# Nanobody substitutions against a bacterial DUF1232 protein

The binder covered an acidic, partly hydrophobic surface on a bacterial DUF1232 domain-containing protein, spanning a helix and neighboring loops. All structures and binding effects described here were computed, and none were measured.

Target: MFMIFGFKRRKHPLPKFPPAIAPMFRQLCEALPEENIDEYKKEVEAALAAVREEAANNDRINLPLAEKLAERCMHLLSIYPELSEDKRALAIGAIRYFVVEEDPMSESKFAAGFDDDVKVMNHVLEELGLEDQYIELY

Starting nanobody: EVQLVESGGGLVQPGGSLRLSCVGSGRTIGNYPVGWYRQAPGQEPEFLARISFGGRTKYADSVKGRFTISRDLAKSTVYLQMDYLKPEDTAVYYCNAWQLKLGVNAWGQGTQVTVSS

In silico complex, binder last:
């Protein structure tokens, strides 16, 4: 029995949500007023533009994965007005994780690449009931 | 690769003002967060202010209300306006552009600010 009252089993195997990033992700979660989301659209677009610029000169950068993450960020922003407050906080958490605002002198460390971003995004998609939009790492 | 050069430092009296500039080249500076830090001799670097991809700003409590970060994307320049300067603001000031997931962490060489009568 995989669906119990109020409890939902994952439909797809997902990479484990890393315990090391869970506290940082929770700190990024914040329900923002609807009028603030246009700034995040610009932030996502700029973050993706940075990836494109670096990928032009560095084949190790996984541009297709970053593009999928950016598309999911934009989708979360497009449905944001319809989300409850707790779901808004999760969406902002995933988007903030993607755009990376932490300064380099912070004790918080982001891993190079986008694998952790996918784990965070898929976790948020599951919590929002959007499992059909999971990003596959493979 | 991003290259950053700070300028605008100098000697100023307490209560005075300076505007620092951080000119970027080699990359579109507006696609990266840019921040200002300072380091006095024998101390750890101190975060002062940052401006995000989309232009959102954040300030350290120690400088909030006195320092203002801004940018001019057409000139590929980020500014730090420093008002009501105090002797404890004496330090080397650095700008930094980063994107840690891409391995970008670029620092300027620094500009000296000295606040003394």
């Amino acid at each position: 029995m995989f669906m119990i009252f109020g409890f939902k089993r994952r439909k797809h195997p997902l990479p484990k949500f890393p315990p090391a990033i869970a506290p940082m992700f929770r700190q990024l979660c914040e329900a923002l007023p609807e009028e603030n989301i246009d700034e995040y659209k610009k932030e996502v677009e700029a973050a993706l533009a940075a990836v494109r610029e670096e990928a032009a000169n560095n084949d190790r950068i996984n541009l297709p994965l970053a593009e999928k993450l950016a598309e999911r960020c934009m989708h979360l922003l497009s449905i944001y007005p319809e989300l409850s407050e707790d779901k808004r906080a999760l969406a902002i958490g995933a988007i903030r994780y993607f755009v990376v605002e932490e300064d380099p002198m912070s004790e918080s460390k982001f891993a190079a690449g986008f694998d952790d971003d996918v784990k965070v995004m898929n976790h948020v998609l599951e919590e929002l009931g959007l499992e059909d939009q999971y990003i596959e790492l493979y | 690769e991003v290259q950053l050069v700070e300028s605008g430092g100098g000697l100023v009296q307490p209560g005075g003002s300076l505007r620092l500039s951080c000119v970027g080249s080699g990359r579109t500076i507006g696609n990266y967060p840019v921040g200002w830090y300072r380091q006095a001799p024998g101390q750890e670097p101190e975060f002062l202010a940052r401006i995000s991809f989309g232009g959102r700003t954040k300030y350290a409590d120690s400088v909030k209300g006195r320092f203002t970060i801004s940018r001019d994307l057409a000139k590929s320049t980020v500014y730090l306006q420093m008002d009501y300067l105090k002797p404890e603001d004496t330090a080397v000031y650095y700008c930094n552009a980063w994107q840690l997931k891409l391995g970008v962490n670029a620092w300027g060489q620094g500009t000296q600010v000295t606040v003394s009568s």

Numbering is sequential along each chain rather than following an antibody scheme. Substitutions always refer to the binder. Each design was made from, and compared with, the running best, initially the starting nanobody.

## CDR3 and the target's hydrophobic patch

Design 1, carrying L100S and L102V in CDR3, was predicted to leave binding about unchanged. Position 100 exchanged contact with target Pro104 for a hydrogen bond to target Glu102. The shorter Val102 still reached target Val51, Glu54 and Ile61, but not Ala50 or Phe114. The substitutions were not kept.

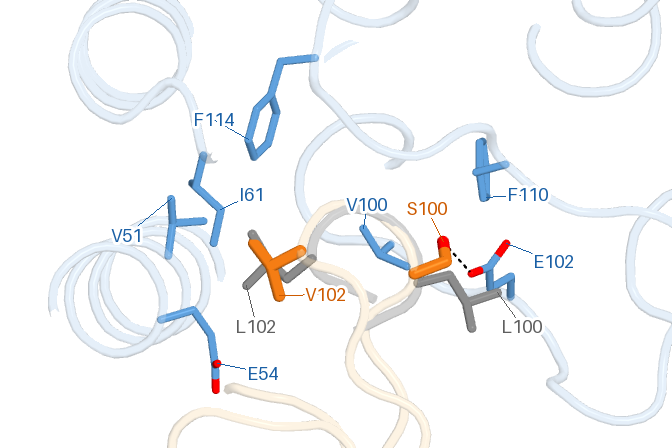
L102V and L100S are shown near target Val51, Ile61 and Glu102, with old side chains gray, new ones orange and target residues blue. These views use one predicted model apiece and draw its polar contacts as dashes; only those that persist from model to model count as bonds in the text.

## CDR1 and CDR2 along the helix

Design 2 combined N31Q in CDR1 with R56D in CDR2 and was computed to be strongly unfavorable. No reliable pose emerged. Binder Arg56 had formed salt bridges with target Glu43 and Glu101, so charge reversal probably introduced repulsion, although the loss of Asn31 beside target Ala49 and Ala50 may also have mattered.

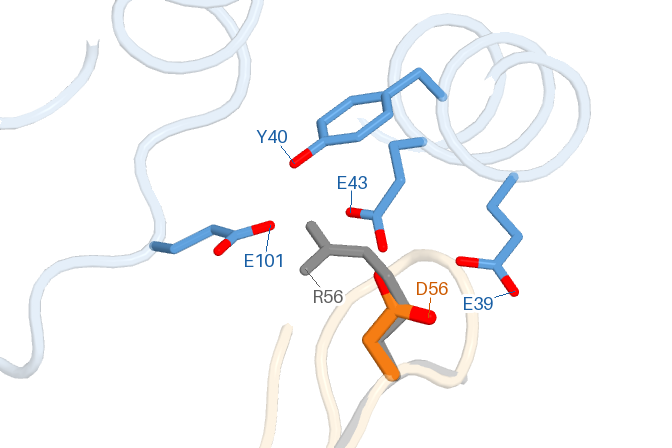
R56D is laid onto the earlier pose near target Glu39, Tyr40, Glu43 and Glu101.

For design 3, S52T, F53Y and N105S together made little predicted difference to binding and were not retained. In CDR2, Thr52 preserved the hydrogen bond to target Glu43, and Tyr53 preserved the ring's contacts with target Glu43, Ala46, Ala47 and Val99. In CDR3, Ser105 only grazed target Pro104, which asparagine had rested against.

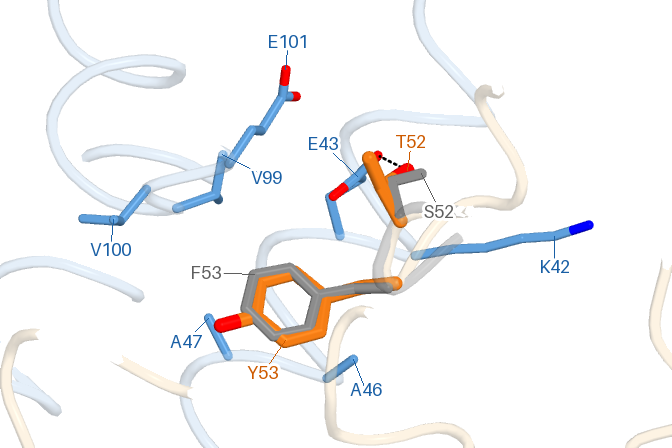
F53Y and S52T are shown with target Glu43, Ala46, Ala47 and Val99.

S52A and G54N, in design 4, were predicted to diminish binding greatly. Binder Ser52 and the backbone of Gly54 had both hydrogen-bonded to target Glu43. Alanine removed the hydroxyl and asparagine may have strained the turn, but the uncertain pose left the cause unresolved.

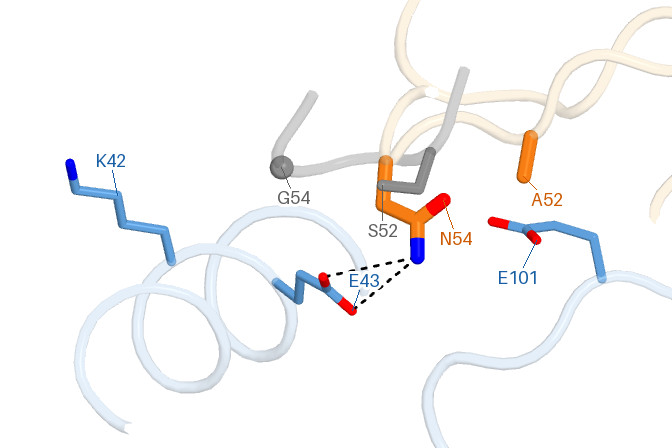
G54N and S52A are shown near target Lys42, Glu43 and Glu101.

Design 5 paired N31K with F53I and was computed to be unfavorable. Binder Lys31 formed a salt bridge with target Glu54, while binder Arg27 switched from that glutamate to Glu53. Ile53 touched only target Ala46, suggesting that a branched side chain covered the helix less well than a flat ring.

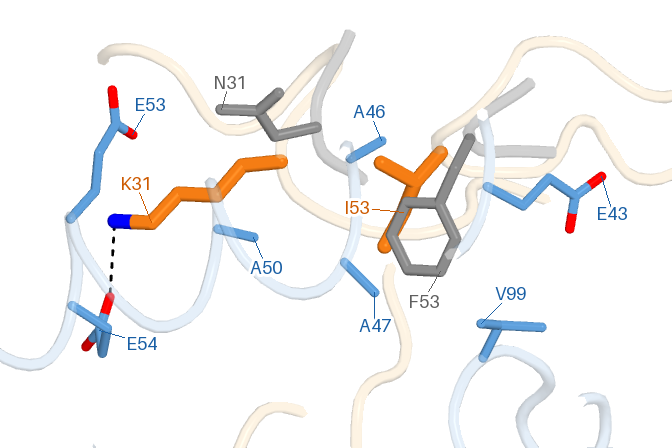
F53I and N31K are shown with target Ala46, Ala47, Ala50, Glu53 and Glu54.

## CDR3 between the helix and the target loops

In design 6, G55D and L102R were predicted to diminish binding sharply, and the binder could not be placed reliably. Binder Gly55 had lain just within reach of target Glu43, where an aspartate might be repelled. Leu102 had nestled against target Val51, Ile61 and Phe114, a nonpolar setting probably ill suited to arginine.

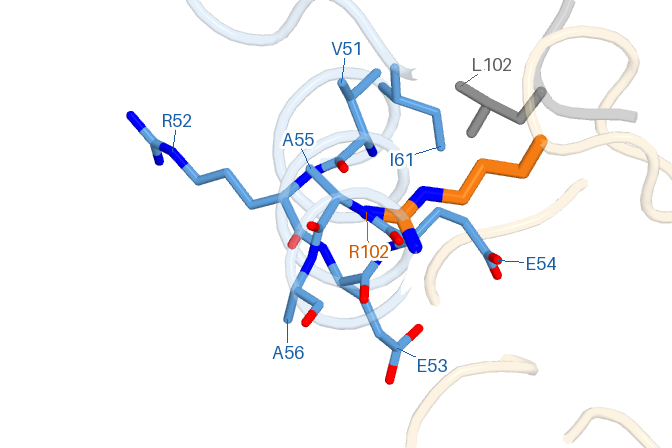
L102R is laid onto the earlier pose beside target Val51, Glu54 and Ile61.

Design 7 introduced Q99N, L100R and K101S, which were predicted to boost binding greatly, and it became the running best. Where leucine had touched target Pro104, Arg100 lay against target Tyr97 and Phe110, hydrogen-bonded to the Tyr97 backbone and formed salt bridges with Glu102 and Asp117. It thus took over the Tyr97 and Asp117 interactions of binder Lys101. Ser101 retained the backbone hydrogen bond to target Gly113 and contact with Phe114, while Asn99 remained peripheral. Arginine's long, flat-tipped cation plausibly suited this aromatic and acidic site, though its contribution was not isolated.

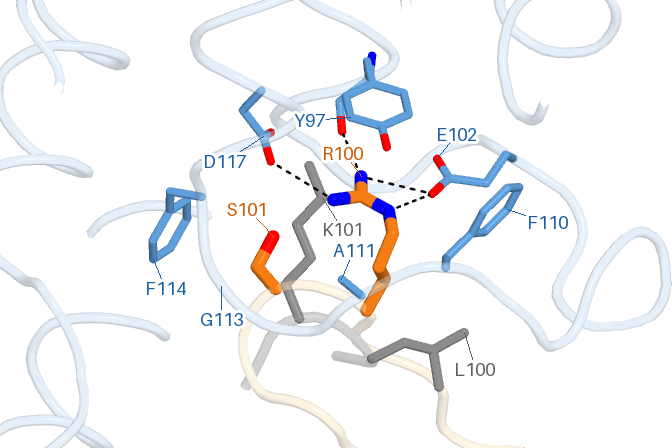
K101S and L100R are shown among target Tyr97, Glu102, Phe110, Gly113 and Asp117.

G54A and W98F followed in design 8, which was computed to be favorable and became the running best. Binder Ala54 kept the backbone hydrogen bond to target Glu43 and added packing against Lys42 and Glu43. Phe98 maintained tryptophan's contacts with target Val100, Glu102, Pro104 and Phe110, but not Asp103. The added methyl group or the smaller ring may have improved the fit.

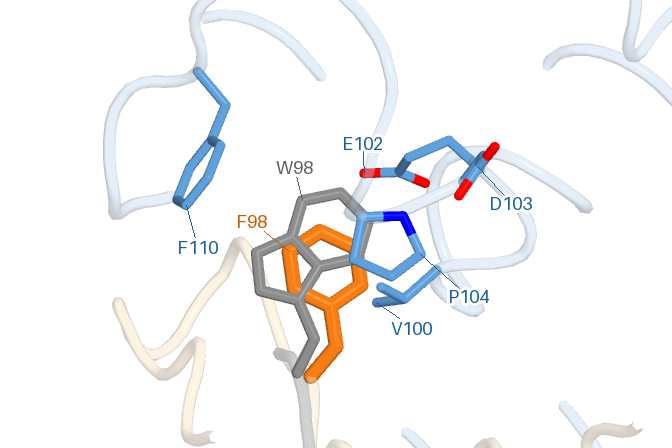
W98F is shown with target Val100, Glu102, Asp103, Pro104 and Phe110.

A large drop in binding was predicted for design 9, with F53Y and R100S. Binder Tyr53 preserved the ring's contacts. Ser100 hydrogen-bonded to target Glu102 and still touched Phe110, but lost the salt bridges and the interactions with Tyr97. Because F53Y had been tolerated in design 3, losing arginine was the likelier cause.

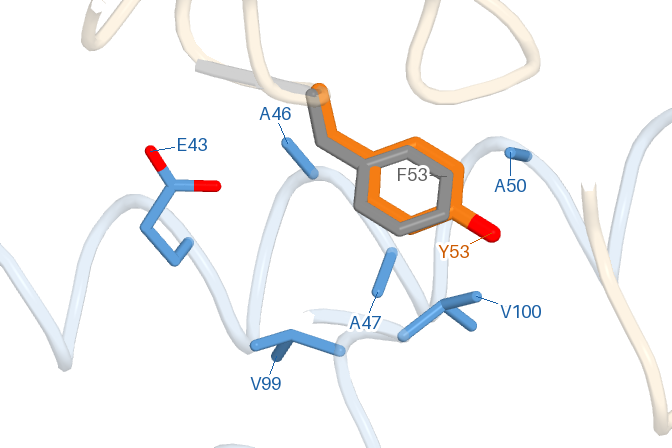
F53Y is shown against target Ala46, Ala47, Ala50, Val99 and Val100.

Design 10, comprising T28K, F98R and L102I, was computed to be highly unfavorable. The pose shifted, and none of the new residues held a stable target contact. Binder Thr28 had hydrogen-bonded to target Glu53, while Phe98 and Leu102 had covered largely nonpolar patches. Placing a charge at position 98 may have been especially disruptive.

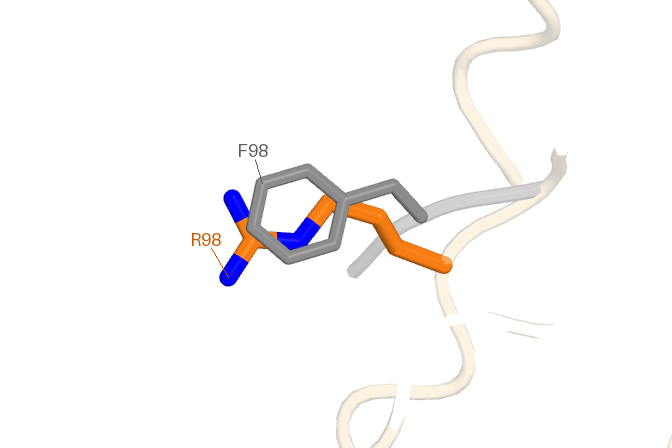
F98R is shown with the old binder laid onto the new pose, with no target residue close enough to draw.

With S52T and F98L, design 11 was predicted to diminish binding. Binder Thr52 kept its hydrogen bond to target Glu43, whereas Leu98 retained target Val100, Glu102 and Pro104 but no longer reached Phe110. Since S52T had been tolerated earlier, the result suggested a preference for phenylalanine's ring at position 98.

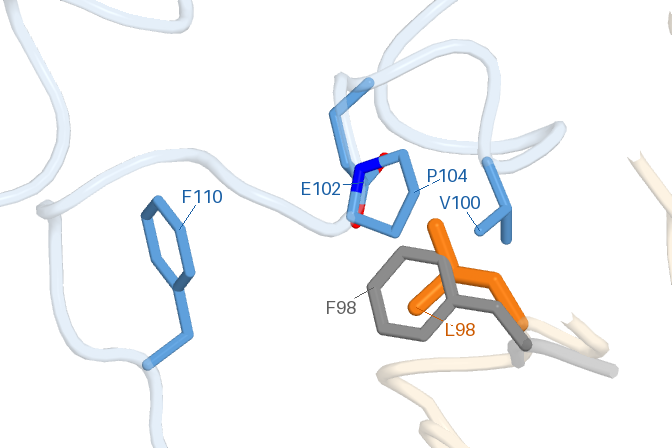
F98L is shown with target Val100, Glu102, Pro104 and Phe110.

## Contacts around the acidic residues

Design 12 placed N31G and Y32D in CDR1 and was computed to be strongly unfavorable, with no dependable pose. Glycine removed the side chain that had touched target Ala50 and hydrogen-bonded to Glu53. Binder Tyr32 had only brushed target Glu54, but an aspartate there probably faced repulsion.

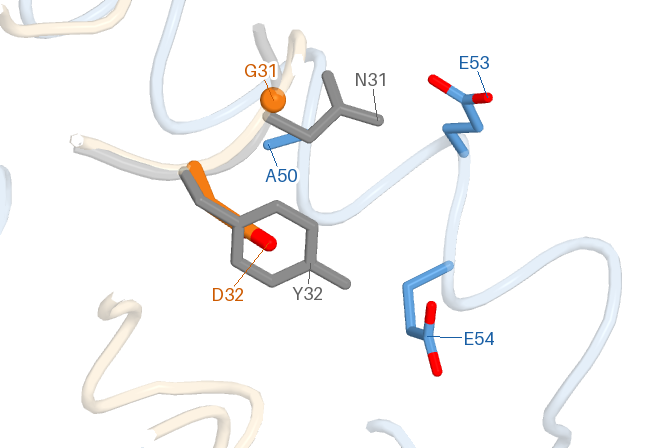
N31G and Y32D are laid onto the earlier pose near target Ala50, Glu53 and Glu54.

A54H, F98Y and R100N, in design 13, were predicted to diminish binding greatly. The pose was again uncertain. Asparagine could not reproduce binder Arg100's salt bridges to target Glu102 and Asp117, consistent with design 9. Histidine's bulk beside target Glu43 and the added hydroxyl at position 98 could also have contributed.

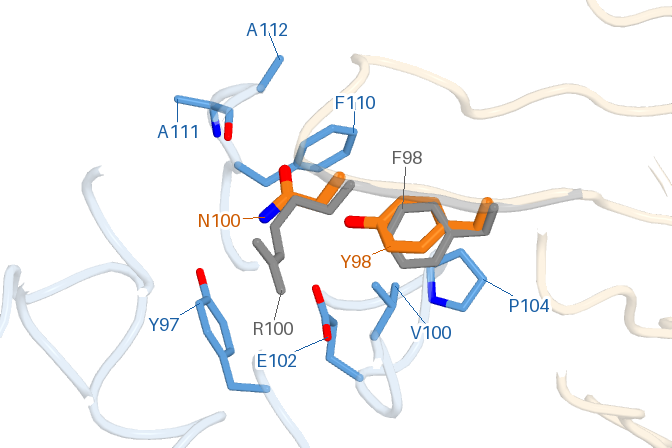
R100N and F98Y are laid onto the earlier pose near target Tyr97, Glu102, Pro104 and Phe110.

Design 14 combined R50M in CDR2 with S101D and was computed to be very unfavorable, yielding no trustworthy pose. Methionine could not replace binder Arg50's hydrogen bond to the target Val100 backbone. Aspartate, replacing the serine beside target Gly113 and Phe114, would have brought negative charge close to Asp117.

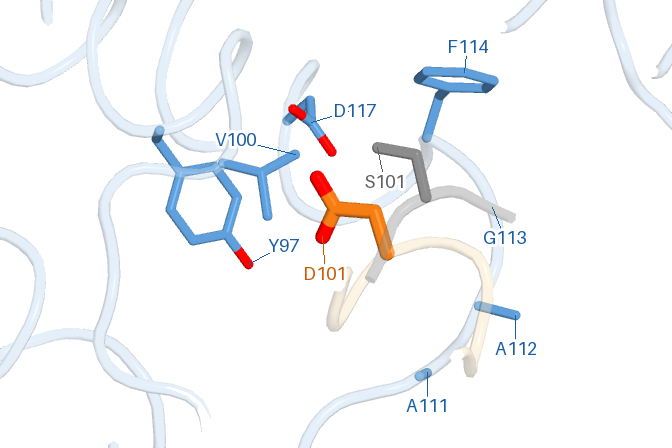
S101D is laid onto the earlier pose near target Gly113, Phe114 and Asp117.

For design 15, G30S, R56K and S101K were predicted to diminish binding substantially. Binder position 30 remained without a stable contact. Lys56 kept the salt bridge to target Glu101 and hydrogen-bonded to Tyr40, but lost Glu39 and Glu43. Lys101 gained contacts, including a salt bridge to target Asp117. These gains did not explain the outcome, although lysine may have competed with neighboring binder Arg100.

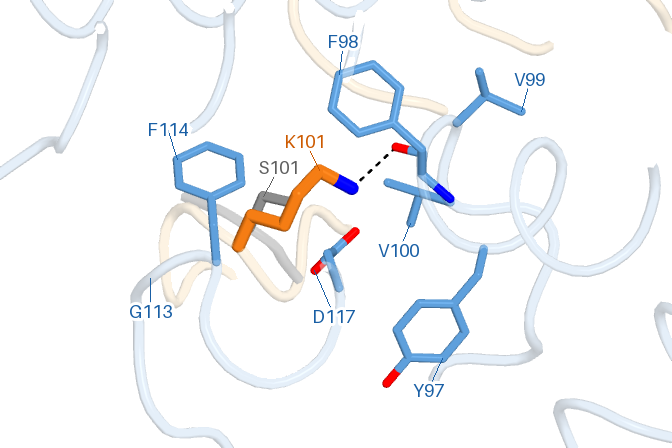
S101K is shown with target Phe98, Val100, Gly113, Phe114 and Asp117.

R27Y and L102Y made up design 16, which was computed to be strongly unfavorable and had no well-defined pose. Tyrosine at binder position 27 removed the charge that had paired with target Glu54. At position 102, it may have been too bulky for the space beside target Val51 and Ile61.

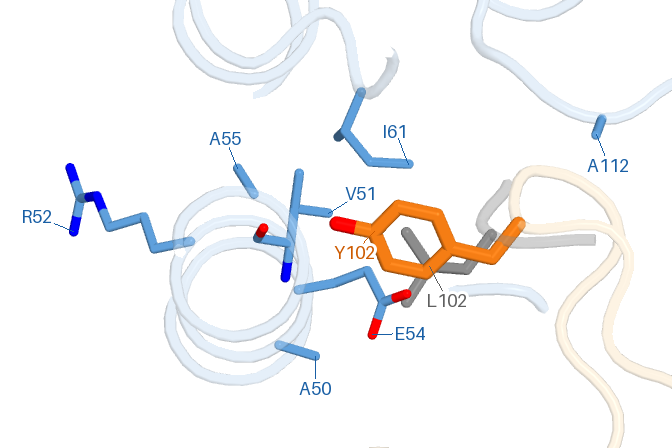
L102Y is laid onto the earlier pose beside target Val51, Glu54 and Ile61.

Design 17 carried N31K and P33V in CDR1, was predicted to boost binding and became the running best. Binder Lys31 kept contact with target Ala50, lay along Glu53 instead of hydrogen-bonding to it, and replaced binder Arg27 as the salt-bridge partner of Glu54. Val33, like proline, made only marginal contact but may have altered the loop's shape. N31K had also appeared in design 5, which pointed to F53I as the liability there, although neither design tested lysine alone.

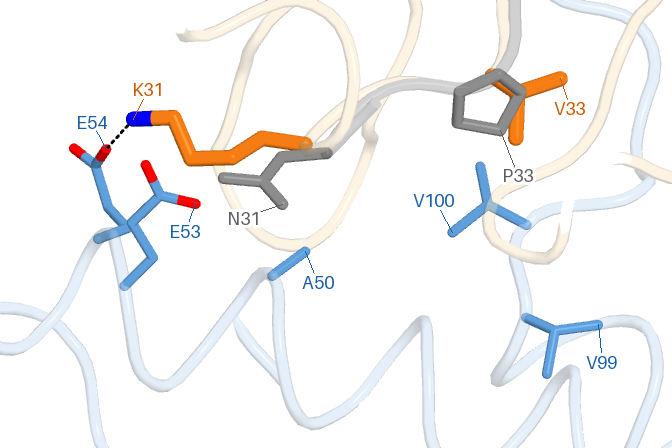
N31K and P33V are shown with target Ala50, Glu53, Glu54, Val99 and Val100.

## The interface as a whole

Design 17 was the best overall, carrying N31K, P33V, G54A, W98F, Q99N, L100R and K101S. Its interface was modelled with confidence, and its predicted binding was far stronger than that of the starting nanobody.

Final nanobody: EVQLVESGGGLVQPGGSLRLSCVGSGRTIGKYVVGWYRQAPGQEPEFLARISFAGRTKYADSVKGRFTISRDLAKSTVYLQMDYLKPEDTAVYYCNAFNRSLGVNAWGQGTQVTVSS

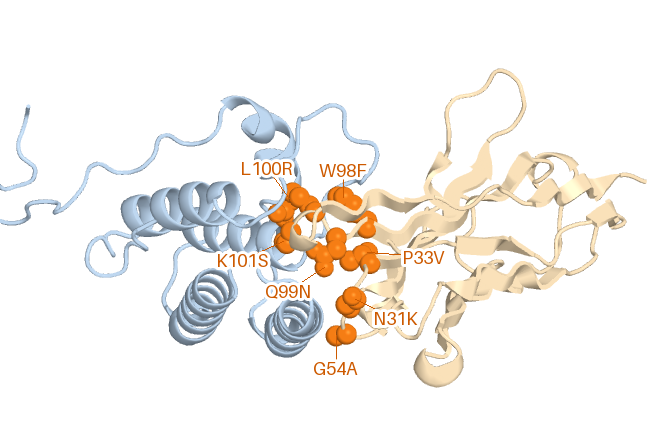
The final complex is shown with the target pale blue, the binder pale orange and the substituted side chains as orange spheres.

The predictions favored positive binder side chains facing the target's acids: Arg100 between Glu102 and Asp117, Lys31 beside Glu54, and Arg56 near Glu39 and Glu43. They also favored an aromatic ring at binder position 53 over target Ala46 and Ala47, Phe98 against target Val100 and Pro104, and a medium-sized aliphatic residue at 102. Small residues suited the close approaches, with serine or threonine at 52 and alanine at 54 bonding to target Glu43, and serine at 101 beside target Gly113. Binder framework residues Tyr37, Pro45 and Trp107 covered target Met105 but were never varied.

Because substitutions were tested in groups, individual preferences remained inferences. The predictions argued against adding aspartate near this acidic surface, shortening Arg100, removing the rings at 53 or 98, and placing large or charged side chains at 102.